# Residue replacements in a minibinder against an NFACT RNA-binding domain-containing protein

The target is the NFACT RNA-binding domain-containing protein of a Flavobacteriales bacterium.

Target sequence: MQQEIQIPSLQCNVLYTIGKNSQSNFDIIDAANPNDLWFHIQGESSCHVIASIPVDKKLDKKQLRQIVTQGAVLCKSKSRYKSNKNVSIIYTKVENVTKSEPVGTVIAENTKTIVI

Starting binder sequence: QRRPRLSRAEAVAELVRLAREGAPPEEFRRFLREHFPGPGRIYYNTSDREQAEALRAAVAESGIDRRRITISLMQ

Modelled complex:
Amino acid sequence: MQQEIQIPSLQCNVLYTIGKNSQSNFDIIDAANPNDLWFHIQGESSCHVIASIPVDKKLDKKQLRQIVTQGAVLCKSKSRYKSNKNVSIIYTKVENVTKSEPVGTVIAENTKTIVI
Amino acid sequence: QRRPRLSRAEAVAELVRLAREGAPPEEFRRFLREHFPGPGRIYYNTSDREQAEALRAAVAESGIDRRRITISLMQ
């Protein structure tokens, strides 16, 4: 499932790709670029979300913050925690995500956390 | 004697193997430091309960900063 979201400080849409099951969570990782951002709920089962990052642009702090905030909101909105307060979302570059066994299992390195 | 250069997938598989086989804590810590050097946080998300339990035990016994690595059992 894909969704384009307007990022005001970038003045363009960013494409977000959402996995629906263990296999599609792997497929969206495989389709992504290394600098794309990967999102997941910390410590809980959730869909994976990938934000497609423009390959030729340097993002400033505000642009990155907005991209990250929207990815986290999207990840939370597709989860059973959508109505909870203070949900922790981890994110990192796709290049830092390694697939393992069984299908859907990943190790993510250099993760950062945003609470929403 | 182990090969010093592993792919990322091979390094992940070896980390899990060391945990499941109950390798000495010093060996587990050394391998983690060599192949996952940090300082970034590591998030391991798996649906395999035995894998998760083994990894948690190995991390706890190794003396690694718990804030560096999170093992999550995916539902």

All structures and outcomes are computed, and none is measured by experiment.

## Round 1. I42W/D48M

The I42W/D48M variant is assessed first, and its predicted binding is weaker than that of the starting design, which remains the template (the best design so far). Binder I42, on the first strand, rests against target I107, and loop residue D48 against target P102. The variant cannot be placed reliably. Tryptophan may be too bulky here, but the two replacements are not tested separately.

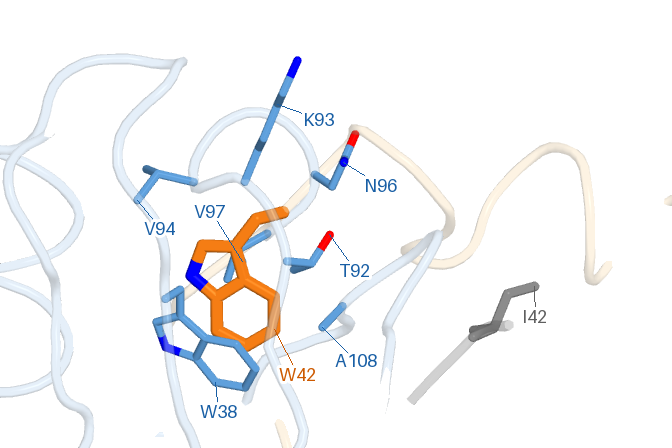
I42W laid onto the template's pose near target W38, V94 and A108, with the old side chain gray, the new one orange and target residues blue. Dashes in these pictures mark polar contacts in a single prediction; the text goes by what most predictions agree on, which may be fewer bonds.

## Round 2. G40R/M74F

With G40R/M74F, binding is expected to decrease relative to the template. Both positions lie in binder loops, where G40 grazes target N110 and M74 lies against target S45 and G104. No dependable complex emerges. Lost glycine flexibility or a rigid ring in place of a pliable methionine could be responsible.

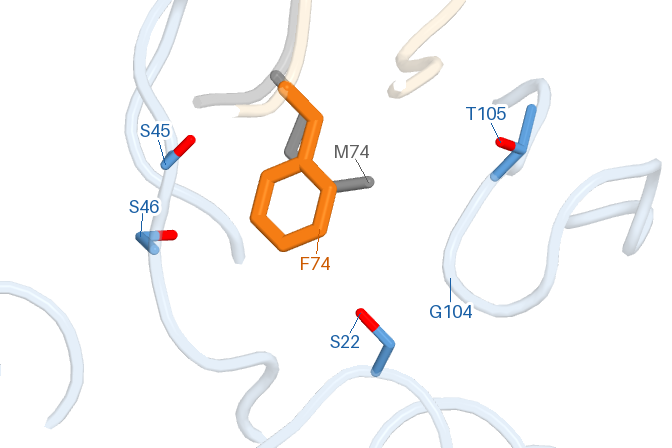
M74F with target S45, S46, G104 and T105.

## Round 3. F36H

For F36H, predicted binding goes down. The phenyl ring of F36 extends from a binder loop onto target I107 and E109. Histidine is smaller and more polar and may cover this surface less well, although the variant's placement is too uncertain to show this.

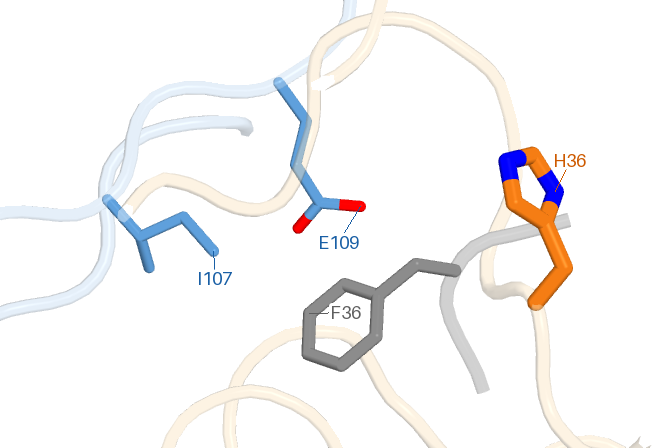
F36H overlaid on the template's pose, with target I107 and E109.

## Round 4. Y44K

The variant assessed here is Y44K, and its modelled binding is weaker than the template's. On the binder's first strand, Y44 hydrogen-bonds to target S100 and lies across T105 and I107. The lysine variant has no well-defined binding mode. A charged side chain plausibly suits this uncharged patch poorly.

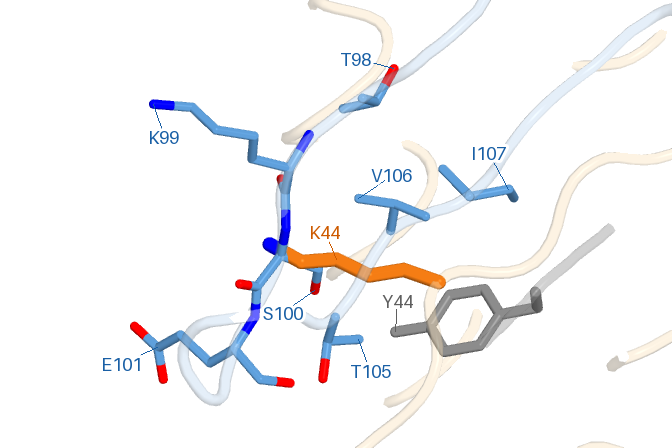
Y44K superposed on the template's pose, with target S100, T105 and I107.

## Round 5. R8F/M74V

Once R8F/M74V is introduced, binding is expected to fall below that of the template. R8, on the binder's first helix, touches target T98 and forms a salt bridge with E109. Phenylalanine cannot keep that charge pair, and valine has less reach than methionine toward target S45 and G104. Either could matter, and no trustworthy arrangement is available to distinguish them.

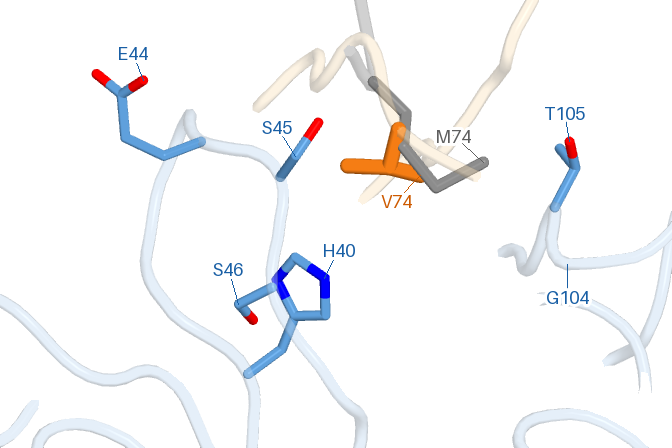
M74V with target E44, S45 and G104.

## Round 6. R41T

For R41T, computed binding drops. Binder loop residue R41 makes backbone-to-backbone hydrogen bonds with target N110 and T111, and also hydrogen-bonds to T113. The variant's position on the target is unresolved. Short, β-branched threonine may fail to reach T113 or may disturb the backbone pairing.

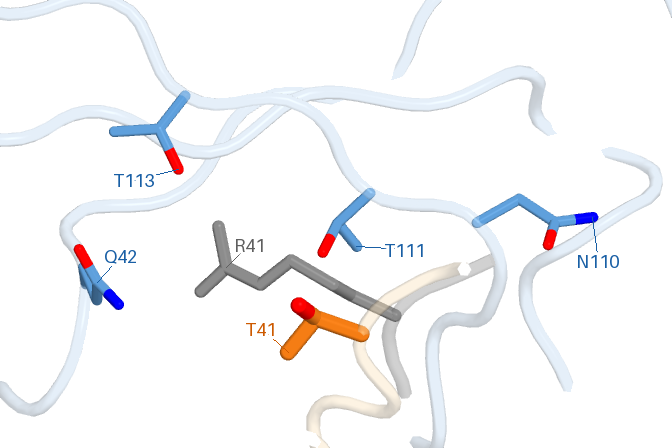
R41T with target N110, T111 and T113.

## Round 7. R8I

Next comes R8I, whose predicted binding is weaker than that of the template. Isoleucine offers nonpolar surface to target T98 but no charge to E109, and the variant cannot be positioned with confidence. Replacing the binder's arginine is thus unfavorable even with M74 intact, possibly because the salt bridge is lost.

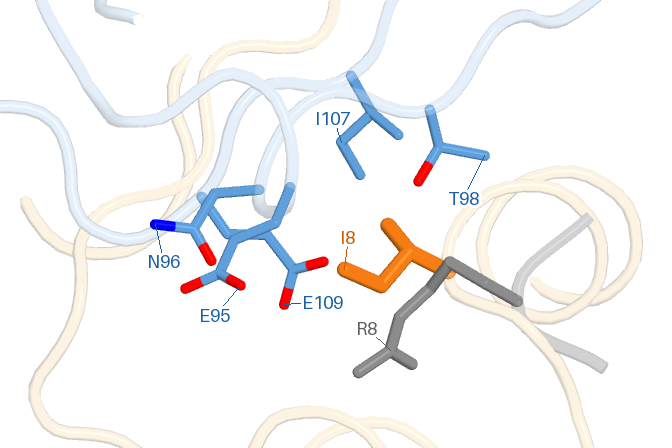
R8I laid onto the template's pose, with target T98, I107 and E109.

## Round 8. Y44I

With Y44I, binding is expected to stay about level with the template, which keeps Y44. Isoleucine retains the contact with target I107 but gives up T105 and the hydrogen bond to S100. Elsewhere, binder R8 gains packing against target E109, while binder I42 and M74 lose target I107 and G104, respectively. Taken with Y44K, this suggests that nonpolar contact matters more here than the tyrosine hydroxyl.

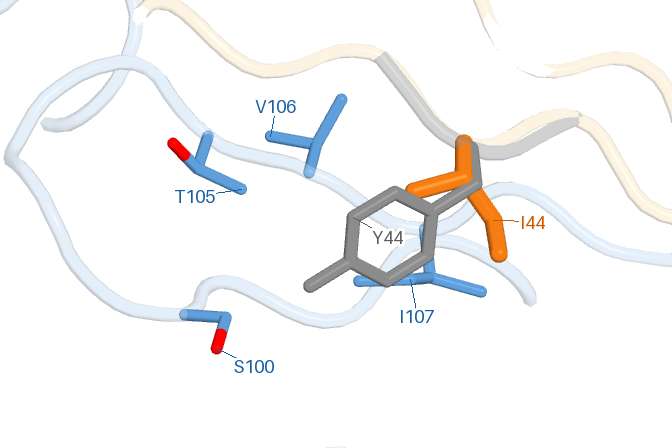
Y44I with target S100, T105, V106 and I107.

## Round 9. R8Y

For R8Y, modelled binding goes down. Tyrosine can donate a hydrogen bond but cannot reproduce the salt bridge to target E109, and no reliable complex is obtained. Every uncharged residue tried at binder position 8 is consistent with a preference for positive charge.

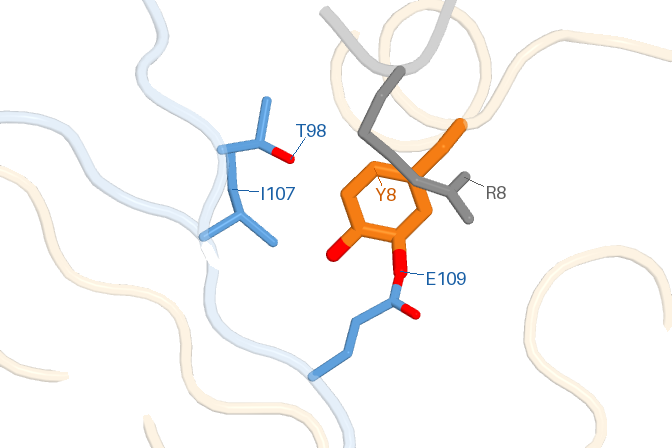
R8Y with target T98, I107 and E109.

## Round 10. T46S/S72T

This round assesses T46S/S72T, and its predicted binding is weaker than the template's. Binder T46, on the first strand, both touches and hydrogen-bonds to target T105. Binder S72, on the second, sits against target G43 and bonds to its backbone. Both hydroxyls survive, so removing or adding a methyl group may upset a close fit, but the variant's uncertain placement leaves the cause open.

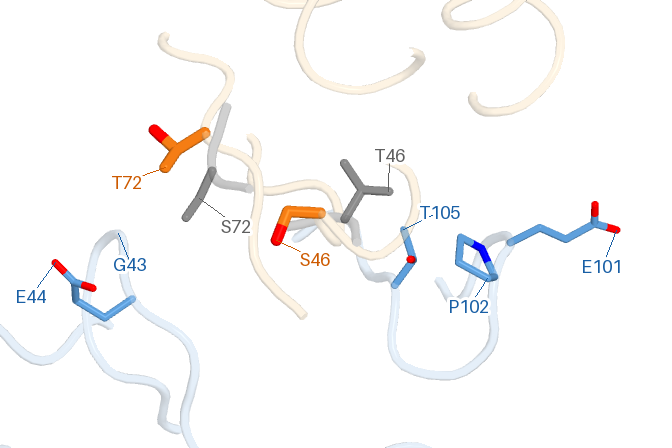
T46S/S72T overlaid on the template's pose, with target G43, E44 and T105.

## Round 11. F36Y

Once F36Y is made, binding is expected to decrease relative to the template. The ring that meets target I107 and E109 is preserved, yet no convincing binding mode results. As with histidine, added polarity may be unwelcome at this binder position.

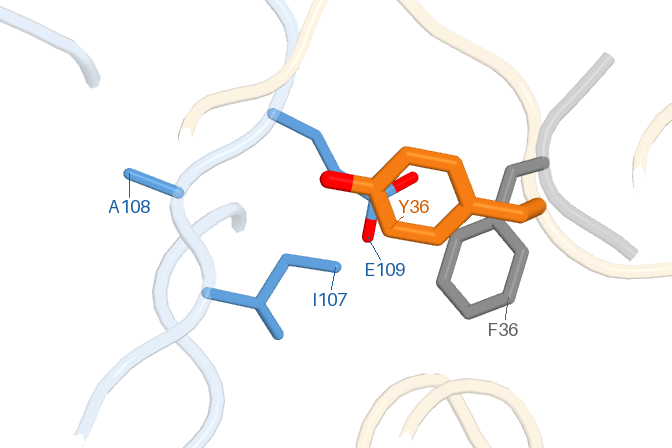
F36Y superposed on the template's pose, with target I107, A108 and E109.

## Round 12. N45V

For N45V, predicted binding goes up, and the variant becomes the template. On the binder's first strand, N45 hydrogen-bonds to target H40 and pairs with the backbone of V106. Valine keeps the pairing and trades the bond to H40 for packing against both H40 and V106, while binder M74 loses contact with target G104. Valine favors strands and adds nonpolar surface, which probably outweighs the lost hydrogen bond.

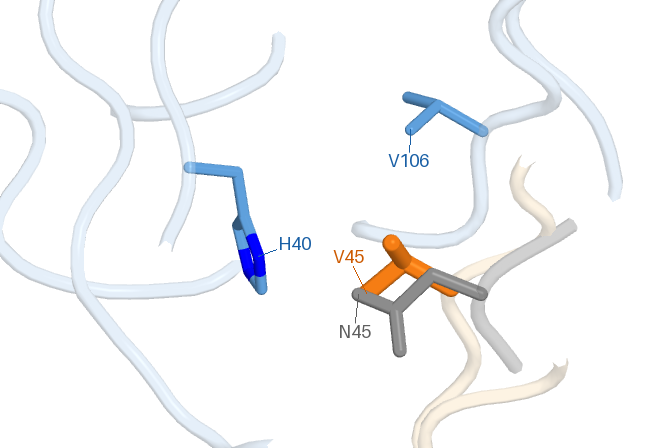
N45V with target H40 and V106.

## Round 13. G40M/S47I

The G40M/S47I variant is assessed here, and its computed binding is far weaker than that of the new template. Both binder loop residues are peripheral: G40 only brushes target N110, and S47 skims P102, V103 and T105. These slight contacts do not explain so large a loss, and the variant has no reliable placement. Larger side chains may crowd the target or distort the loops.

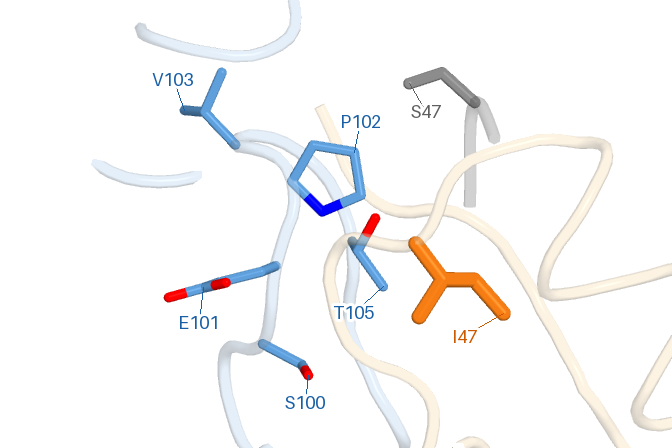
S47I laid onto the template's pose, with target P102, V103 and T105.

## Round 14. A9P/Y43L

With A9P/Y43L, binding is expected to increase greatly, and both replacements join N45V in the template. In the binder's first helix, proline packs against target T98, which alanine scarcely reaches. On the first strand, Y43 contacts target H40, Q42 and I90 and hydrogen-bonds to the backbone of I41 and G43. Leucine gives up those bonds and Q42, keeps H40, I90 and the backbone pairing with A108, and adds W38.

Elsewhere, binder T70 gains a hydrogen bond to target Q42, the backbone of binder R41 gains one to target T111, and binder I42 meets target E109. Leucine may fit the largely nonpolar surface better than tyrosine, but its contribution cannot be separated from that of proline.

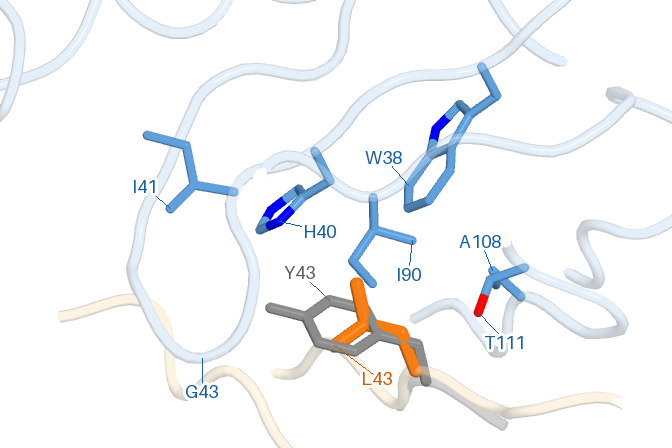
Y43L with target W38, H40, I90 and A108.

## Round 15. T46N

For T46N, modelled binding goes down sharply. Asparagine still touches target T105 but loses threonine's hydrogen bond to it. Binder Q51 also loses its bond to the backbone of target E101, and binder I42 and M74 leave target E109 and S45, respectively. New contacts, from binder V45 to target W38 and from binder S47 to target V103 and G104, apparently do not compensate. Threonine's branched shape and hydroxyl may help seat the strand.

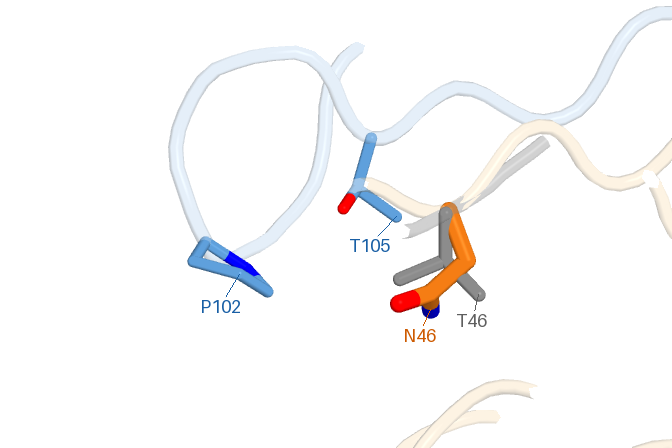
T46N with target P102 and T105.

## Round 16. V12M

The variant assessed here is V12M, and its predicted binding is stronger than the template's, so it is carried forward. On the binder's first helix, valine contacts target T98 and I107, whereas methionine contacts only I107. Binder P9 gains target S100, and binder M74 regains target G104. Binder F36 and I42 both lose target I107, and I42 also loses target E109. The longer side chain may take over coverage of I107, although the contacts alone do not clearly explain the gain.

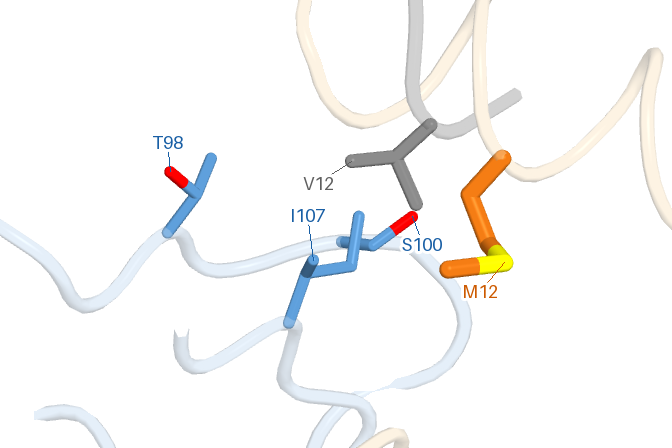
V12M with target T98, S100 and I107.

## Final design and the target's preferences

The best design carries A9P/V12M/Y43L/N45V and is predicted, with a confidently modelled interface, to bind far better than the starting design.

Final binder sequence: QRRPRLSRPEAMAELVRLAREGAPPEEFRRFLREHFPGPGRILYVTSDREQAEALRAAVAESGIDRRRITISLMQ

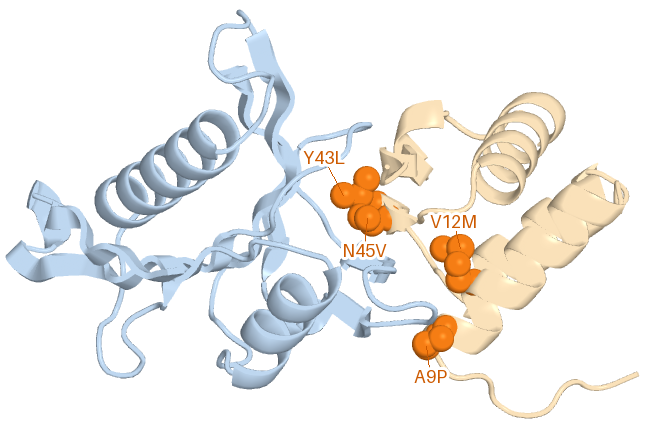
The final complex, with the target pale blue, the binder pale orange and side chains that differ from the start shown as orange spheres.

The predictions favor a binder whose backbone at positions 41, 43 and 45 pairs with target N110 and T111, A108, and V106, respectively. Along this stretch they favor aliphatic side chains: valine at 45 against target H40 and V106, and leucine at 43 against target W38, H40 and I90, the latter tested only together with proline at 9. Target I107 is well served by methionine at binder position 12 and by tyrosine or isoleucine at 44.

Around this core, the predictions favor keeping binder R8 for its salt bridge with target E109, along with F36 and R41. Threonine is also preferred at 46, although it is not among the final model's main contacts. They disfavor uncharged residues at 8, polar rings at 36, lysine at 44 and asparagine at 46. Larger residues at 40, 42, 47 and 72, and replacements of D48 or M74, also warrant caution, though each is seen only alongside another change.